The target is an antitoxin from Frigoribacterium.

Target sequence: MSKKIDAALKTLVKALEHHGEVMGDRPLSAKKAGRATERVRQAAAEYTLVVADKTGQPNPFVDFLDPETVRSLRGERDAIAAKKGTGSTEPSSSS

Starting binder sequence: LSKVSILKIYIMMVFQQVLDILKGGSPDPKEYDILMKEFKKFIDSSKYGDDGLDLLIEDNVNFLIDKLKNKGVTNTDFLKRNIIKTLRKLAKQL

All structures and outcomes here are computed predictions of the binding interface, and none is measured.

The predicted outcome of the binder replacements G24->R, T86->L and L90->S for engagement of the target is essentially no change. In helix 4, L86 keeps threonine's contact with target F64 and adds target L65, while S90 gives up leucine's packing on F64 and only grazes target R41. In the loop, R24 loses the backbone hydrogen bond from G24 to target R77. Gains and losses may cancel, and the starting binder remains the parent sequence.

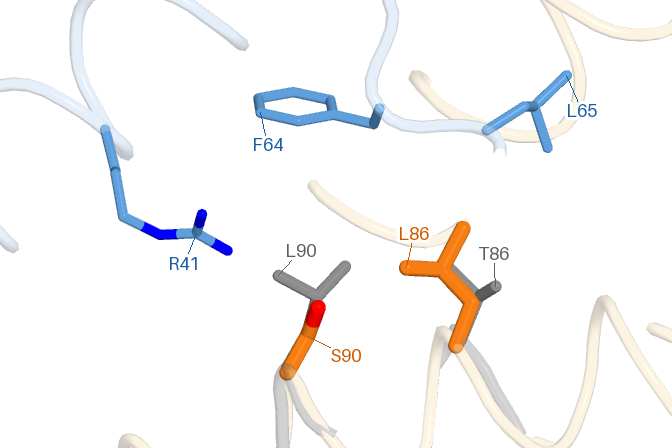
T86->L and L90->S near target R41, F64 and L65, with the old binder laid onto the new pose, old side chains in gray, new ones in orange and target residues in blue. Dashes in these pictures mark polar contacts in a single prediction; the description keeps to bonds found in a majority of the models.

Note on I21->D, D28->Y and G72->V: together they weaken predicted affinity and are dropped. The variant cannot be placed reliably on the target. In the parent sequence, I21 of helix 1 rests against target V70, L73 and R74, whereas loop residues D28 and G72 make little or no contact. A carboxylate on that largely nonpolar patch is a plausible cause, though it is not tested alone.

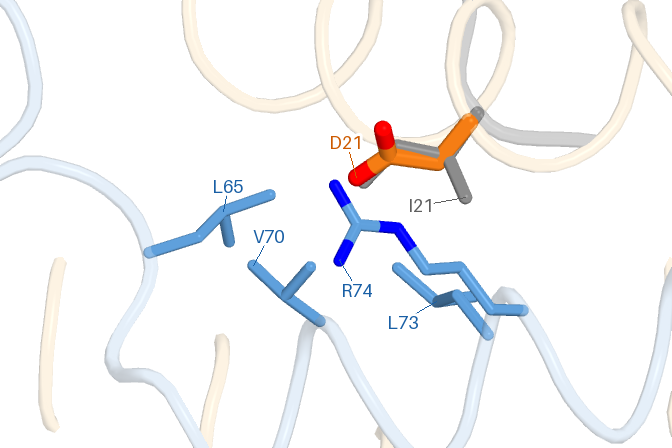
I21->D laid onto the parent's pose, with target L65, V70, L73 and R74.

In the V73->K, N75->H variant, predicted recognition of the target is poorer. Both positions lie in the binder loop before helix 4, where V73 touches target E76 and N75 hydrogen-bonds to target S72 and, through its backbone, to E76. The replacements may disturb this polar network, but their own contacts are uncertain.

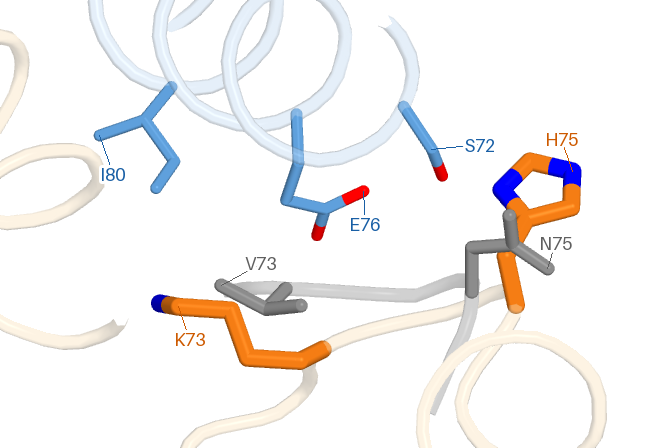
V73->K and N75->H with target S72, E76 and I80.

The variant with Q17->W and L22->Y gives a predicted affinity loss. In the parent's helix 1, Q17 brushes target F64 and L65, and L22 lies against target L73 and R77. Two larger aromatic side chains may keep the helix from settling, although there is no dependable model of the complex to show it.

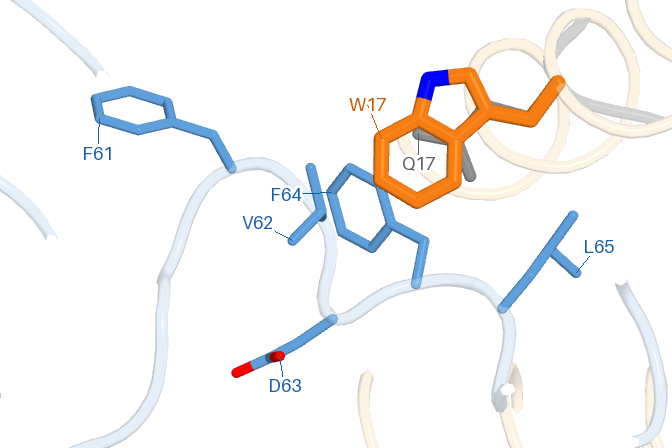
Q17->W laid onto the parent's pose, beside target F61 through L65.

For the M13->I, I21->L, L22->W variant, predicted affinity relative to the parent sequence falls. The original helix 1 residues cover target F64 (from M13), target V70, L73 and R74 (from I21), and target L73 and R77 (from L22). The new binding mode is unresolved. All three replacements are hydrophobic, which suggests that shape matters at one or more of these sites.

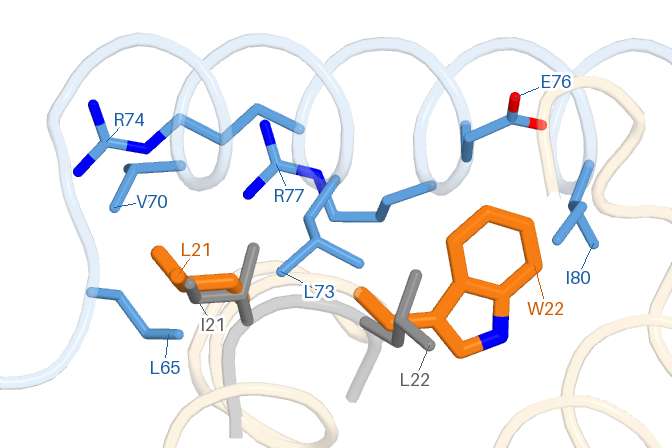
I21->L and L22->W laid onto the parent's pose, near target V70, L73, R74 and R77.

The predicted outcome of M13->F, L22->P and K71->A for engagement of the target is a loss, with no clear bound arrangement. Binder K71 in helix 3 only skims target I80, whereas M13 meets target F64 and L22 meets target L73 and R77. Proline lacks the backbone NH of a helical hydrogen bond and could distort the end of helix 1, though the other replacements may contribute.

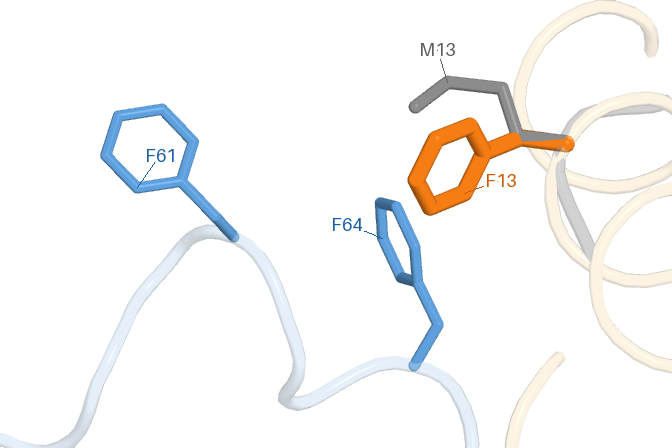
M13->F laid onto the parent's pose, with target F61 and F64.

Note on L79->Y: it leaves predicted affinity about as is. In helix 4, tyrosine retains leucine's contact with target L73 and adds packing and hydrogen bonds with target S72 and E76. Nearby, binder L22 shifts from target R77 to E76. The new bonds may only repay the cost of taking polar groups out of water, and the parent sequence is unchanged.

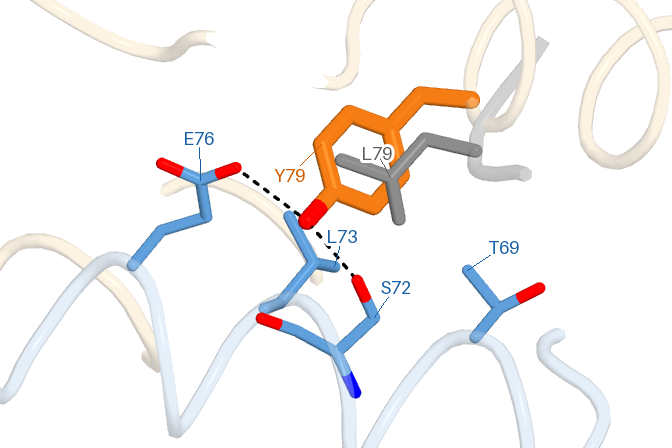
L79->Y with target T69, S72, L73 and E76.

In the M13->E variant, predicted recognition of the target is better. Methionine at this helix 1 position contacts only target F64. Glutamate keeps that contact, reaches target L49 and hydrogen-bonds to target T48 and N59, while binder Q17 gains a bond to the backbone of target V62. The site appears to suit a side chain with a nonpolar stem and a tip that accepts hydrogen bonds. E13 joins the parent sequence.

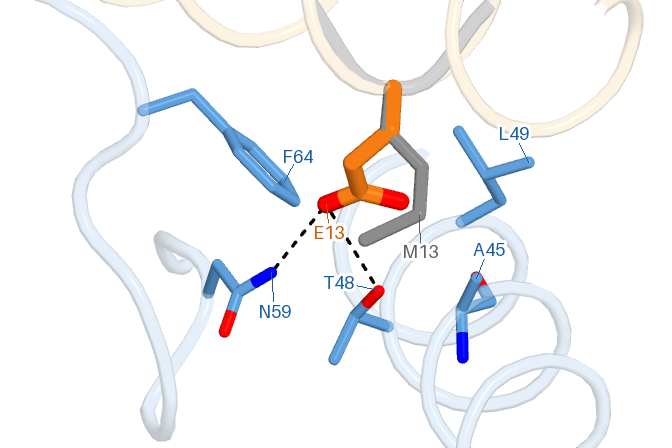
M13->E with target A45, T48, L49, N59 and F64, the old binder laid onto the new pose.

Variant V18->W gives a predicted affinity loss. The helix 1 valine sits against target L65 and L73, and with tryptophan there the binder has no reliable placement. The much larger ring seems hard to accommodate among the neighbouring residues of this parent sequence.

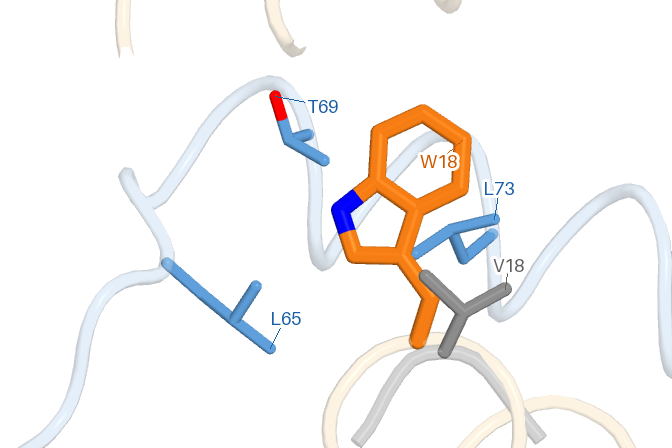
V18->W with target L65, T69 and L73.

For the Q17->Y, I21->W, Q93->S variant, expected affinity relative to the parent sequence falls steeply. In the parent, Q17 hydrogen-bonds to the backbone of target V62 and F64, I21 fits against target V70, L73 and R74, and Q93 in helix 4 hardly reaches target R41. The new contacts are uncertain, but rings at two engaged helix 1 positions could disrupt both the bonds and the packing.

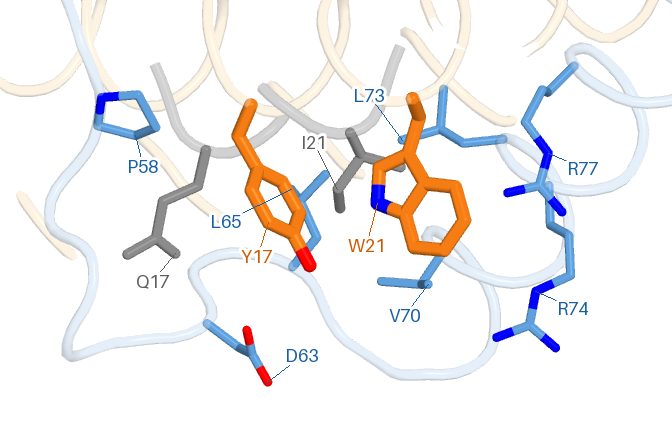
Q17->Y and I21->W near target P58, D63, L65, V70, L73 and R74.

The predicted outcome of Q17->E and V18->W for engagement of the target is an improvement. E17 gives up glutamine's bonds to the target backbone but still lies on target F64 and L65 and now reaches P58. W18 covers target T69 and L73, where valine covers L65 and L73. Binder L90 also gains contact with target V62, and binder Q93 a backbone hydrogen bond to target R41. Since V18->W alone is a loss, its effect depends on position 17, perhaps because releasing the glutamine's bonds lets the target loop adjust to the ring. Both replacements are carried forward.

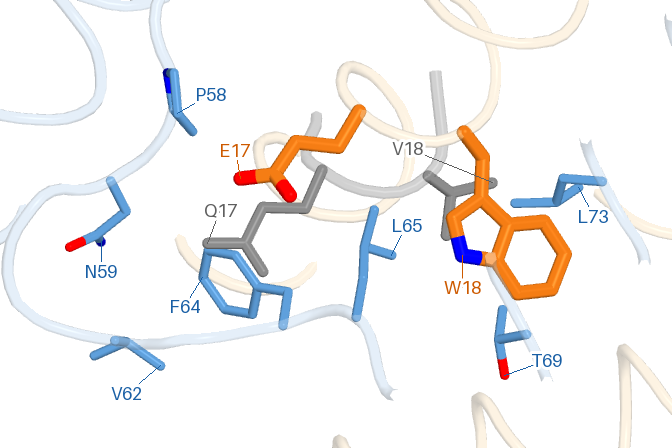
Q17->E and V18->W with target P58, N59, V62, F64, L65, T69 and L73.

Note on L79->I: it greatly weakens predicted affinity. Binder L79 rests on target L73, and its isomer yields no trustworthy complex. Tyrosine is tolerated here, so the likely problem is isoleucine's branching next to the backbone, which may fit helix 4 poorly or fail to reach the same surface.

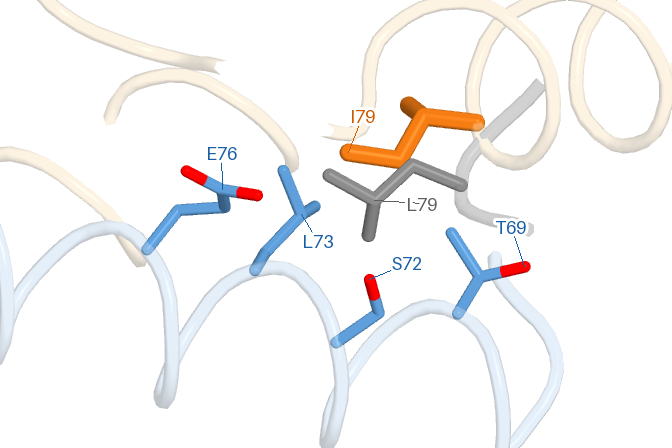
L79->I with target T69, S72, L73 and E76.

In the I21->S variant, modelled recognition of the target is far poorer, and the binder's position is undefined. Small, polar serine probably cannot replace the packing of I21 against target L73 and R74. This single replacement agrees with the earlier losses in variants that put aspartate, leucine or tryptophan here.

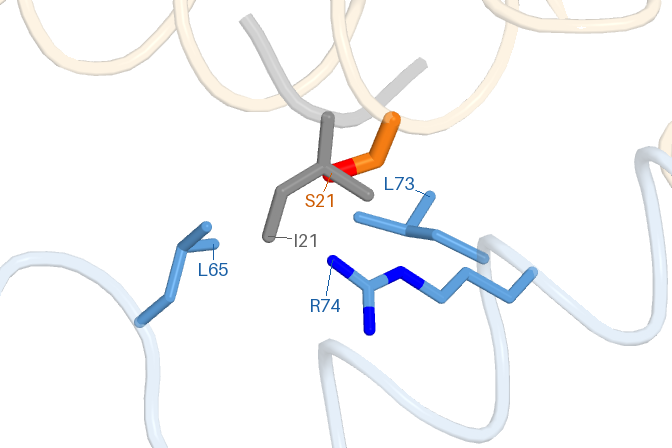
I21->S with target L65, L73 and R74.

The variant with Y10->L and W18->V gives a large predicted affinity loss. In helix 1, L10 touches target F64 as tyrosine does, and V18 returns to target L65 and L73, giving up T69. Binder E17 leaves target P58 and, although it gains a bond to the backbone of F64, comes close to the like charge of target D63. That repulsion may contribute, consistent with E17 and W18 working as a pair, but the effect of Y10->L cannot be separated.

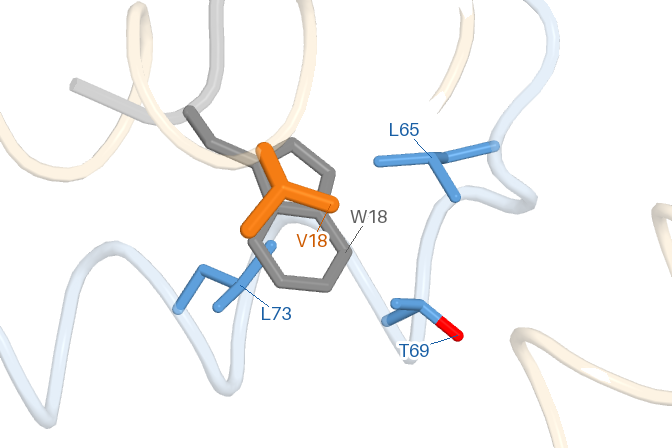
W18->V with target L65, T69 and L73.

For the S2->Q, G25->W variant, predicted affinity relative to the parent sequence falls sharply. Binder S2, at the start of helix 1, only grazes target Q42, while G25 in the following loop forms a backbone-to-backbone hydrogen bond with target A81. Glycine allows turns that tryptophan adopts poorly, which may explain why the variant finds no settled fit.

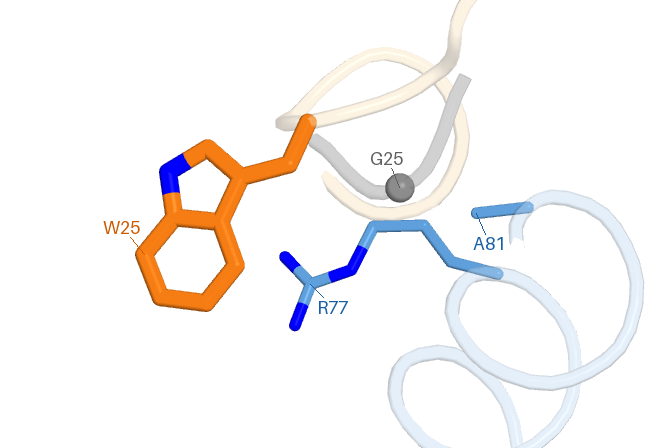
G25->W with target R77 and A81.

The predicted outcome of D20->E and K71->H for engagement of the target is an improvement. Before and after, position 20 in helix 1 makes only marginal contact with target G56, as does position 71 in helix 3 with target I80. The contacts do not explain the gain. Both replacements enter the parent sequence.

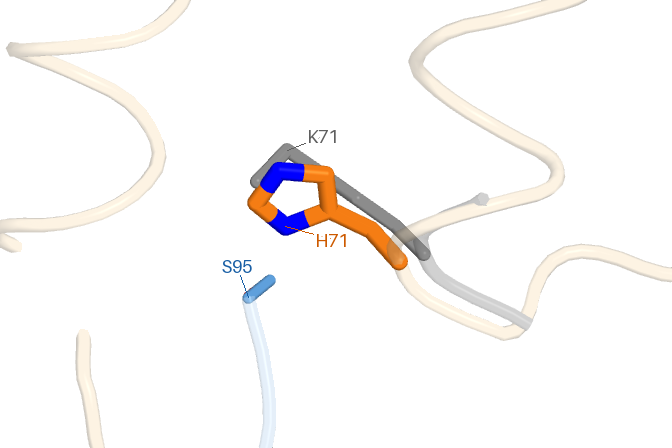
K71->H with target S95.

Note on P27->S: it weakens predicted affinity. The loop proline lies against target A81 and K84, whereas serine scarcely reaches K84. Binder E31 also loses its salt bridge to target K84, and binder I21 its contact with target V70. Proline's rigid ring probably both supplies packing and holds the loop in position.

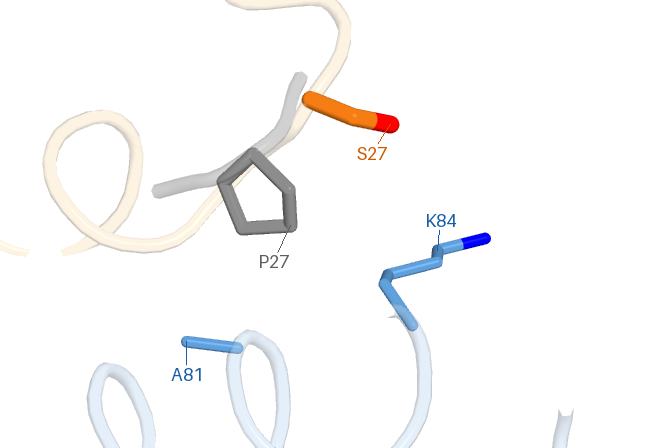
P27->S with target A81 and K84.

In the V4->I, Q16->I, F39->A variant, predicted recognition of the target is better. In helix 1, Q16 only brushes target G56, while I16 settles against target A52 and D53. Binder W18 moves from target T69 to L65, and binder L22 from target R77 to E76. Positions 4 in helix 1 and 39 in helix 2 have no lasting target contact either way. The added packing at 16 is the most visible explanation, but the others could act through the binder's fold. All three are kept.

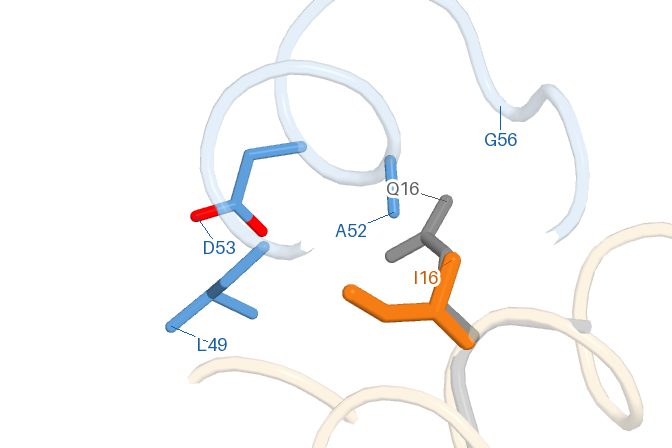
Q16->I with target L49, A52, D53 and G56.

The variant with E17->W, E31->W and V73->K gives a large predicted affinity loss. In the parent sequence, E17 contacts target P58 and L65 and hydrogen-bonds to the backbone of target N59, E31 in helix 2 lightly touches target K84, and loop residue V73 meets target E76. No reliable complex emerges. Tryptophan cannot accept the bond that E17 does, but V73->K also appears in an earlier loss, so the cause may be shared.

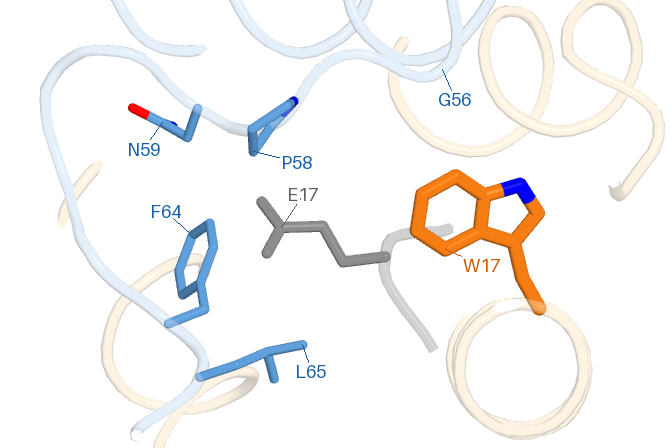
E17->W laid onto the parent's pose, with target G56, P58, N59, F64 and L65.

The best design carries V4->I, M13->E, Q16->I, Q17->E, V18->W, D20->E, F39->A and K71->H. It is predicted to engage the target far better than the starting binder, and its interface is modelled with confidence.

Final binder sequence: LSKISILKIYIMEVFIEWLEILKGGSPDPKEYDILMKEAKKFIDSSKYGDDGLDLLIEDNVNFLIDKLKNHGVTNTDFLKRNIIKTLRKLAKQL

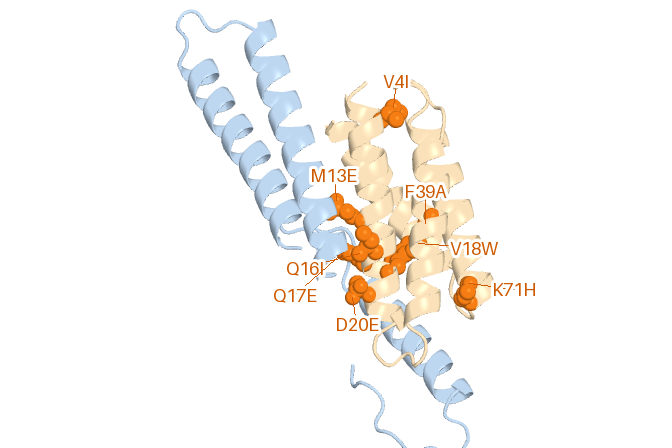
The whole final complex, with the target in pale blue, the binder in pale orange and side chains that differ from the start as orange spheres.

Against this target, the predictions favor a binder whose helix 1 carries most of the interface. Nonpolar I6, I9, M12 and I16 follow the target helix from R41 to D53, while binder Y10 and V14, with L90 from helix 4, gather around target F64. Position 13 does better with glutamate, which packs there and also bonds to target T48 and N59. Glutamate at 17 and tryptophan at 18 are favored as a pair, spanning target P58, L65 and L73.

Around target L73, the predictions favor isoleucine at binder position 21, leucine at 22, and leucine or tyrosine at 79. They also favor keeping G25 and P27 in the loop after helix 1, and the binder's V73, T74 and N75 against target S72 and E76. The single replacements to avoid are serine at 21 or 27, isoleucine at 79, and tryptophan at 18 while 17 is still glutamine. Aromatic residues at 17, 21 or 22 appear only in losing variants, though always alongside other replacements.